The site on TFB5, a small subunit of the general transcription and DNA repair factor IIH, posed a mixed chemical problem. A binder had to satisfy the backbone hydrogen bonds of a strand edge, cover hydrophobic side chains on either side of it, and accommodate the polar and acidic residues nearby.

The target, from the PX clade: MSNVRTSRKGVLITCDVPTKQFILHLNSKQAQGFIINDLDETHLFVEASAVHEIREQLERLQEMNVYVRQA

The starting nanobody: EVQLVESGGGLVQAGDSLRLSCTASGRTSDRNPMAWFRQAPGKEREFVSVILRSAGFTDYADSVRGRFSISADSAKNTVYLQMNSLKPEDTAVYYCAVLLEPPTLYVQGDPDGYHWGQGTQVTVSS

This is the structural model for those sequences.
């Protein structure tokens, strides 16, 4: 059931380096990854369906960093 | 201080081709995505195509895929949009755009964060 690489519906992600490393981490936690192409240190081409989860997990990470620093 | 100058717009008939150019003045990098958006009367500005020169990467909105082609001449700091098989529904102001600094997260198609050119009118008559 795998998609041909050029036929997957994707979107270009532009982000800073720490955010890219976090997205790479999220991708490694899934049995089937959502990254279609790793383009450079600040760009990824990802499945469009993954965008919502990426945004949600980045928000959770930022909330976690605030709580950890206060504790 | 980047300025984007679009050119190549005009009035054409359905089925014609037209090539838009966008020249960036000022400092850009091949890691800065450059894009074309368009805005038809009474509609929101919509994504058309993007190029990331550093990776040789291009992508297109579904409505133009197979008809439009984006390319670049990095020596001239110029991006082109070749528009083939034009239709009346392609009538719009076409904007060139560049994303100069990576935000925490930017997703293709979001008009926020781009630096914009002034636009060039493309009109496709039947």

All structures and binding outcomes here were computed, and none was tested by experiment. Residues are numbered sequentially along each chain, without an antibody scheme.

In the starting model, the binder's CDR3 paired with the target's backbone at L12, T14 and D16 and reached toward the helices. CDR2 covered the target's L12, L39 and F45, while CDR1 met its E41 and H43.

## Trial 1: Position 57

The change was F to W at position 57 in CDR2, where F57 rested against the target's L12, L39 and F45. With tryptophan in place, the binder was predicted to underperform the running best, so F57 stayed. W57 touched the same residues, leaving the loss unexplained, although its larger ring may have fitted less comfortably.

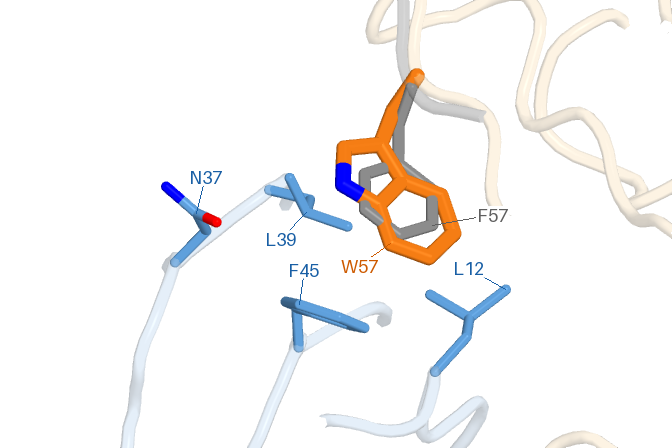
F to W at position 57, with the old side chain gray, the new one orange, and the target's L12, N37, L39 and F45 blue. The close-ups each come from a single predicted structure, whose polar contacts are dashed; a bond that most other predictions lack is treated as absent in the text.

## Trial 2: Position 102

In CDR3, P to E at position 102 replaced a proline that only grazed the target's T14, C15 and D16. The variant brought neither gain nor loss in predicted binding and was set aside. E102 found no lasting partner, suggesting that this side chain contributed little.

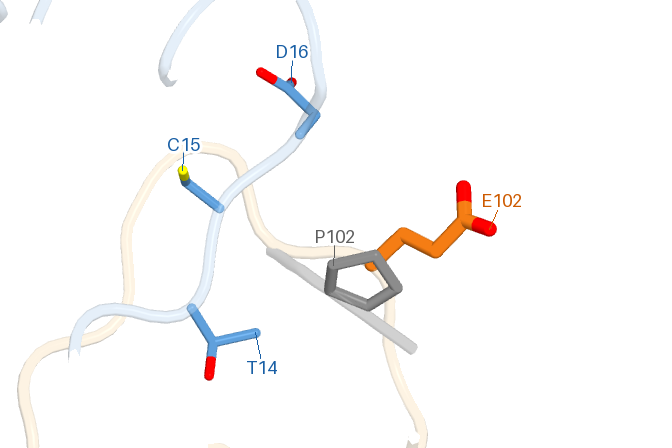
P to E at position 102, beside the target's T14, C15 and D16.

## Trial 3: Position 104

T to R at position 104 altered a CDR3 residue whose backbone hydrogen-bonded to the target's T19. The computed verdict for binding was no change, and T104 remained. R104 kept that bond, added a backbone bond with the target's D16 and leaned on T19, L58 and Q62. The cost of ordering a flexible side chain may have offset the added contact.

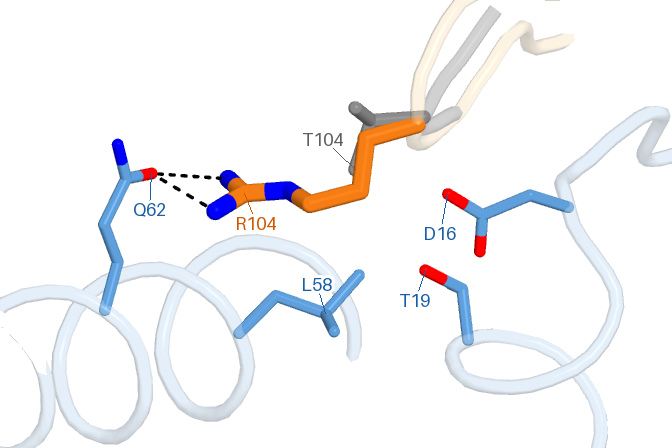
T to R at position 104, with the target's D16, T19, L58 and Q62.

## Trial 4: Position 52

The binder's L52, in CDR2, lay against the target's L39 and H43. With L to R at position 52, the binder was predicted to hold the target far less firmly, and the change was dropped. No reliable bound arrangement emerged. A long, charged side chain was probably hard to accommodate on this largely hydrophobic patch.

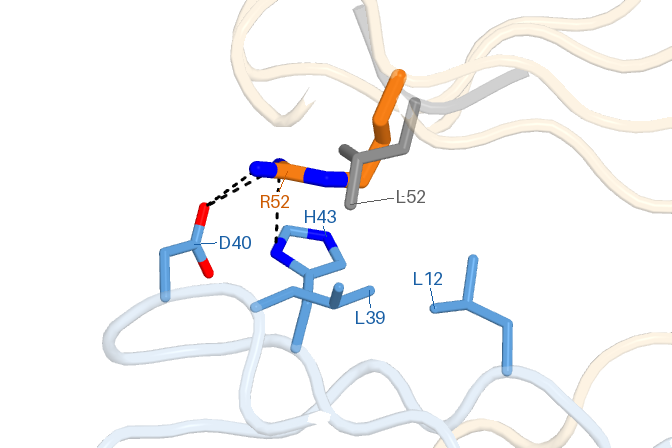
L to R at position 52, with the target's L12, L39, D40 and H43.

## Trial 5: Position 52

L to D at position 52 put an acid in place of the same leucine, beside the target's L39 and H43. When aspartate was modeled, the complex was greatly destabilized, so L52 stayed. Again the binder could not be placed with confidence. That both charges fared badly suggested a need for nonpolar character here.

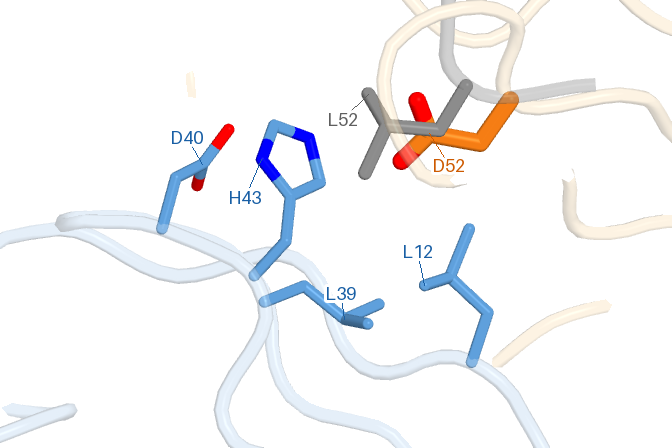
L to D at position 52, with the target's L12, L39, D40 and H43.

## Trial 6: Position 52

L to V at position 52 shortened the hydrocarbon side chain that touched the target's L39 and H43. This did essentially nothing to predicted binding, and the running best was retained. V52 still met H43 but touched the target's L12 instead of L39. Hydrophobic character evidently mattered more than exact shape.

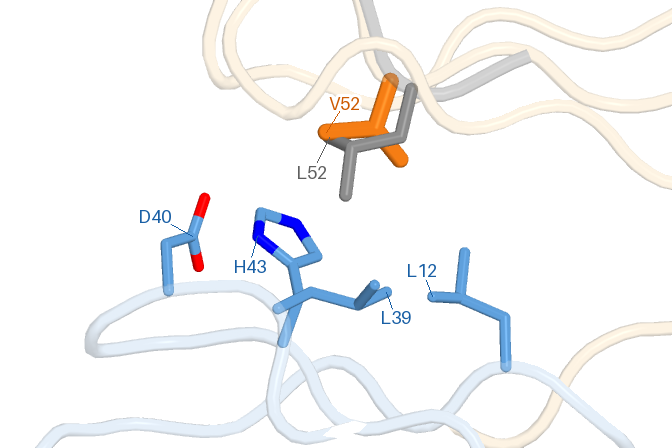
L to V at position 52, with the target's L12, L39, D40 and H43.

## Trial 7: Positions 104 and 108

Two CDR3 changes came together: T to R at position 104 and Q to E at position 108. The backbone of T104 had bonded to the target's T19. Q108 had touched the target's V11 and L12, bonding to the L12 backbone through both main chain and side chain. With the pair in place, the modeled binder appeared to outbind the running best, and both were carried forward.

R104 now made a backbone bond with the target's D16 and touched Q62, while E108 reproduced the glutamine's contacts. Since arginine alone had been neutral, glutamate was the likelier contributor, though its contacts did not show why.

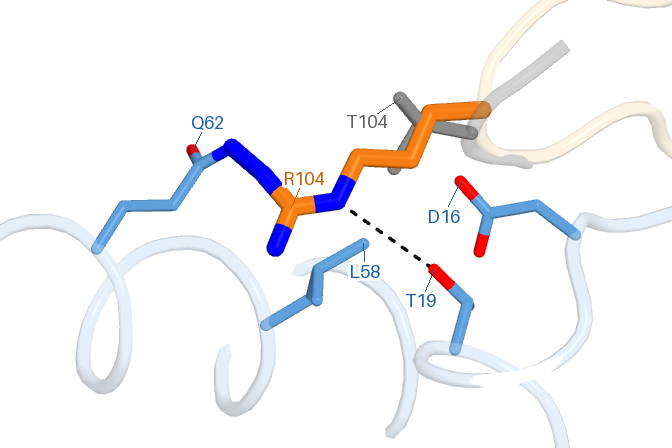
T to R at position 104, near the target's D16, T19, L58 and Q62.

## Trial 8: Position 33

P to N at position 33 replaced a CDR1 proline resting on the target's L12. The variant was predicted to bind better and became the running best. N33 hydrogen-bonded to the target's T14 and H43, while the binder's R31 lost its backbone bond to H43. The amide probably suited this polar border, satisfying groups that a proline ring could not.

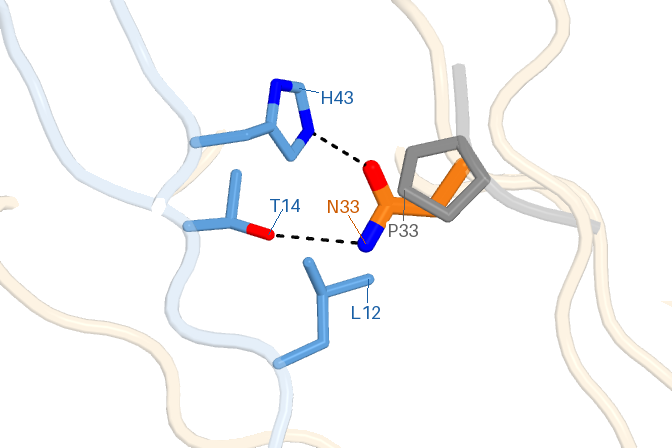
P to N at position 33, with the target's L12, T14 and H43.

## Trial 9: Position 31

The binder's R31, in CDR1, formed a salt bridge with the target's E41. When R to Y at position 31 was introduced, the predicted verdict was impairment, and arginine stayed. Y31 made no persistent contact. Elsewhere, the binder's N32 bonded to the target's D40, and its L52 and P102 reached the target's L12 and T42, respectively. These gains apparently could not replace the charge pair.

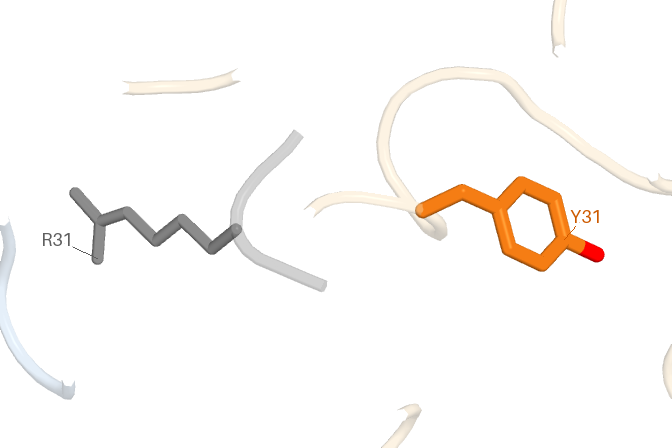
R to Y at position 31, with the old binder laid onto the new pose and no target residue near enough to draw.

## Trial 10: Position 106

Y to H at position 106 altered a CDR3 residue that lay against the target's T14 and paired with its backbone. With histidine, the binder was expected to hold the target more firmly, and the change was kept. H106 made the same contacts, while the binder's P102 gained the target's T42 and the binder's L105 lost the target's R55. These shifts offered no clear explanation.

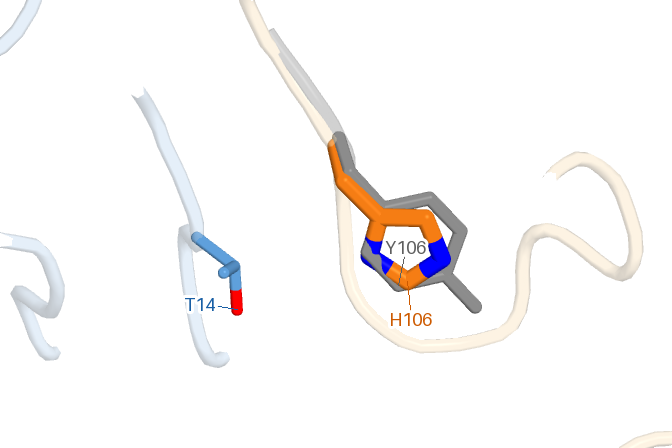
Y to H at position 106, beside the target's T14.

## Trial 11: Positions 50 and 105

V to A at position 50 in CDR2 accompanied L to F at position 105 in CDR3. V50 had touched the target's L12, and L105 its I13, I54 and L58. When both were modeled, the stability of the complex was about the same, and neither was adopted. A50 lost steady contact, whereas F105 kept the leucine's partners and added the target's T19, I23 and R55. A loss and a gain may have canceled, or both changes may have been neutral.

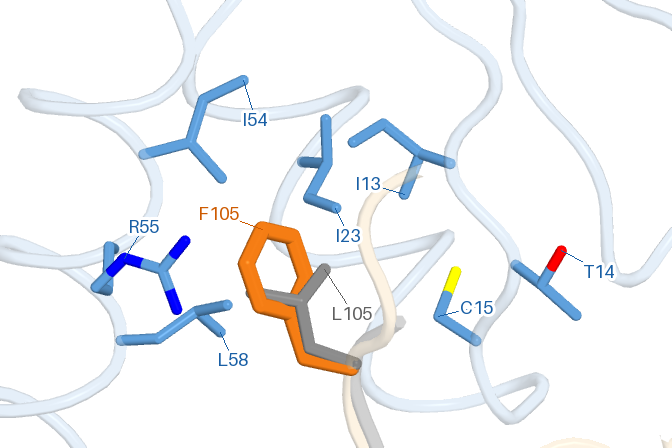
L to F at position 105, among target residues including I13, I23, I54, R55 and L58.

## Trial 12: Position 55

A to I at position 55 enlarged a CDR2 residue touching the target's L39. It had essentially no effect on predicted binding and was not kept. I55 still met L39, but the binder's L52 shifted from there to the target's L12. The binder's D59 reached the target's F45, while its S54 lost a hydrogen bond to the target's D40. The added bulk seemed merely to redistribute contacts.

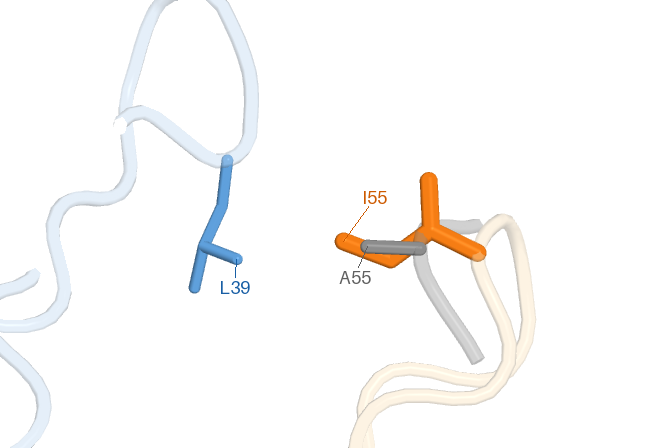
A to I at position 55, beside the target's L39.

## Trial 13: Position 106

H to T at position 106 replaced the histidine that touched the target's T14 and bonded to its backbone. With threonine in place, the binder was predicted to fall short of the running best, so H106 remained. T106 preserved both interactions, so the contacts did not explain the loss. Perhaps a compact polar ring fitted better than either a branched side chain or the larger tyrosine.

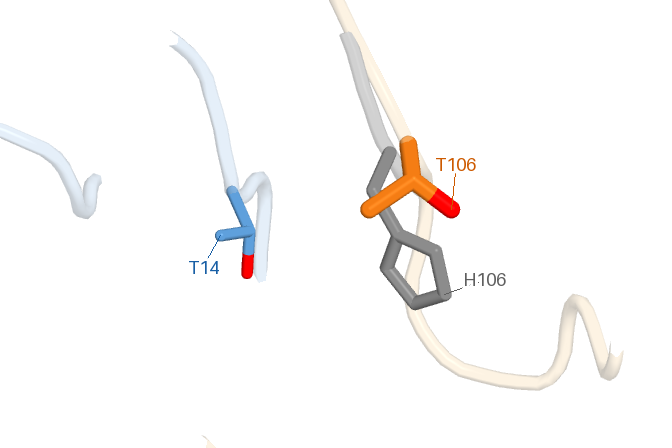
H to T at position 106, beside the target's T14.

## Trial 14: Position 55

A to V at position 55 added branching where alanine met the target's L39. The variant showed no predicted gain or loss, and alanine stayed. V55 only brushed L39, the binder's L52 lost contact with that residue, and its S54 no longer bonded to the target's D40. Like isoleucine, valine seemed to unsettle its neighbors without benefit.

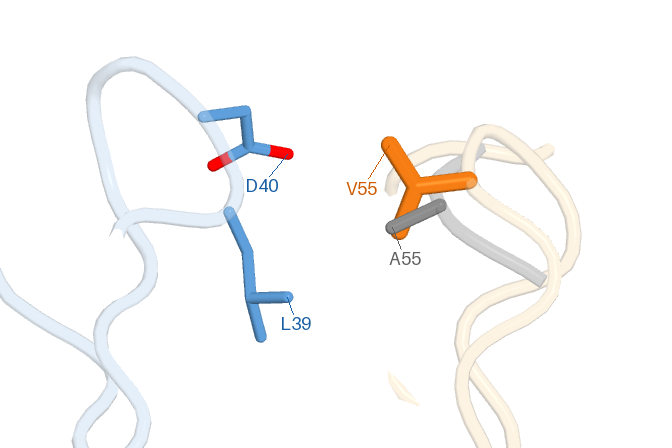
A to V at position 55, with the target's L39 and D40.

## Trial 15: Positions 99 and 107

This trial combined L to I at position 99 with V to I at position 107, both in CDR3. L99 had touched the target's T14, and V107 its I13 and V51. The computed verdict was unchanged binding, and neither was carried forward. Both isoleucines kept those partners, although the binder's N33 lost its bond to the target's H43. Similar hydrocarbons appeared acceptable, at least as a pair.

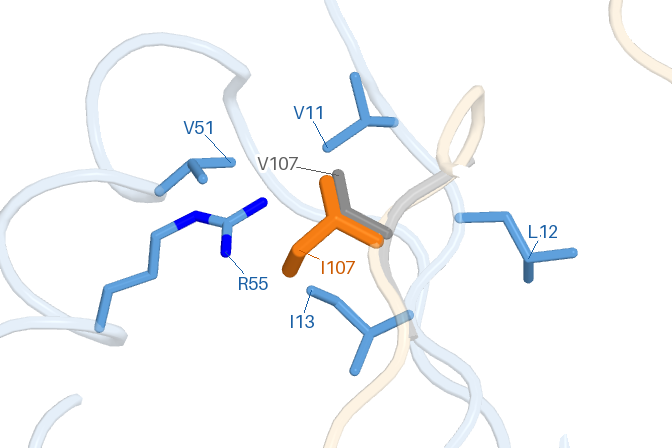
V to I at position 107, with the target's V11, L12, I13, V51 and R55.

## Trial 16: Position 57

F to L at position 57 removed the ring covering the target's L12, L39 and F45. With leucine, the modeled binder held the target about as firmly, and F57 was retained. L57 covered the same residues, so aromaticity seemed unnecessary. Elsewhere, the binder's L52 reached the target's L12, and its S54 lost the bond to the target's D40. The target's R55 gained contact with the binder's V107 and a salt bridge with its D110.

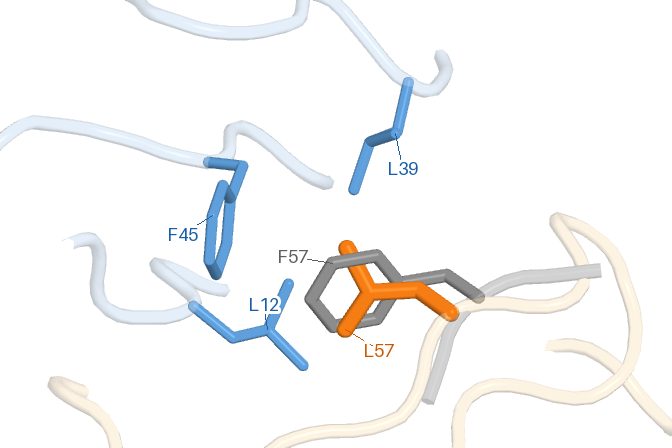
F to L at position 57, with the target's L12, L39 and F45.

## Trial 17: Position 108

E to F at position 108 replaced the glutamate that touched the target's V11 and L12 and bonded to the L12 backbone. When phenylalanine was modeled, the complex was severely destabilized, and E108 stayed. F108 preserved the packing and main-chain pairing but lost the side-chain hydrogen bond. Both glutamine and glutamate had supplied that bond, so its absence was a likely cause.

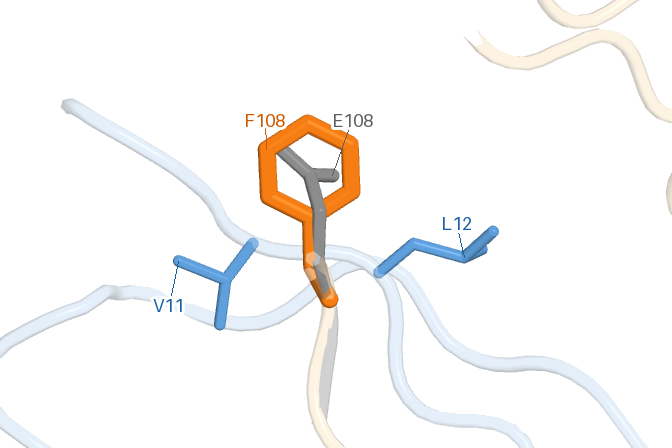
E to F at position 108, with the target's V11 and L12.

## Trial 18: Position 104

R to T at position 104 restored the original residue where arginine touched the target's Q62 and bonded through its backbone to T19. Relative to the running best, this did essentially nothing to predicted binding, and R104 remained. T104 kept the backbone bond without reaching Q62, which supported crediting the gain in trial 7 to E108.

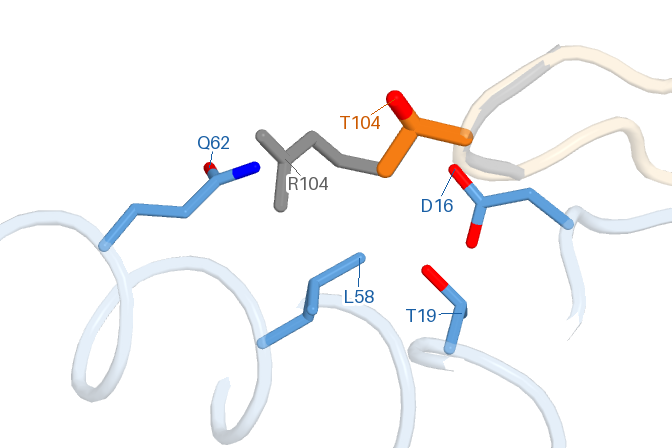
R to T at position 104, with the target's D16, T19, L58 and Q62.

## What the site favored

The overall best was the design from trial 10, predicted to bind far better than the start, with a confidently modeled interface. It carried P to N at position 33, T to R at position 104, Y to H at position 106 and Q to E at position 108.

Its sequence: EVQLVESGGGLVQAGDSLRLSCTASGRTSDRNNMAWFRQAPGKEREFVSVILRSAGFTDYADSVRGRFSISADSAKNTVYLQMNSLKPEDTAVYYCAVLLEPPRLHVEGDPDGYHWGQGTQVTVSS

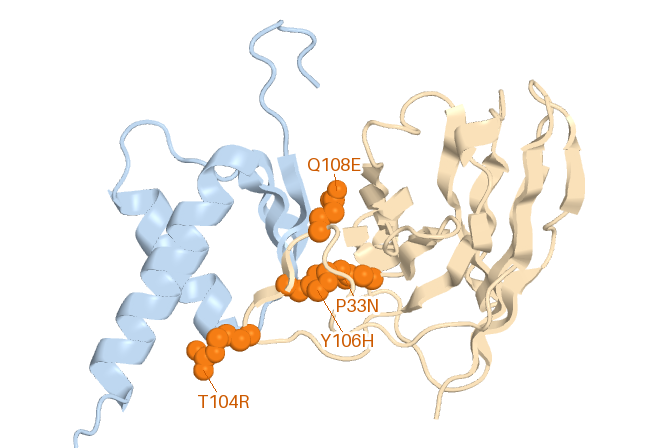
The whole final complex, with the target pale blue, the binder pale orange and the side chains that differ from the start as orange spheres.

The predictions favored a CDR3 whose backbone, at positions 103, 106 and 108, paired with the target's D16, T14 and L12, while nonpolar residues at 105 and 107 met the target's I13 and the adjoining helix. Histidine was the best residue tried at 106, and glutamate at 108, where the side chain also bonded to the strand. In CDR1, they favored asparagine at 33, facing the target's T14 and H43, and arginine over tyrosine at 31, although its salt bridge was not among the final model's steady contacts.

Over the target's L12, L39 and F45, the predictions favored moderately sized hydrophobic residues: leucine or valine at binder position 52, and phenylalanine or leucine at 57. The changes tried at 55, 102 and 104 made little difference. The choices to avoid were tryptophan at 57, threonine at 106 and, above all, a charge at 52 or a nonpolar ring in place of the hydrogen-bonding side chain at 108.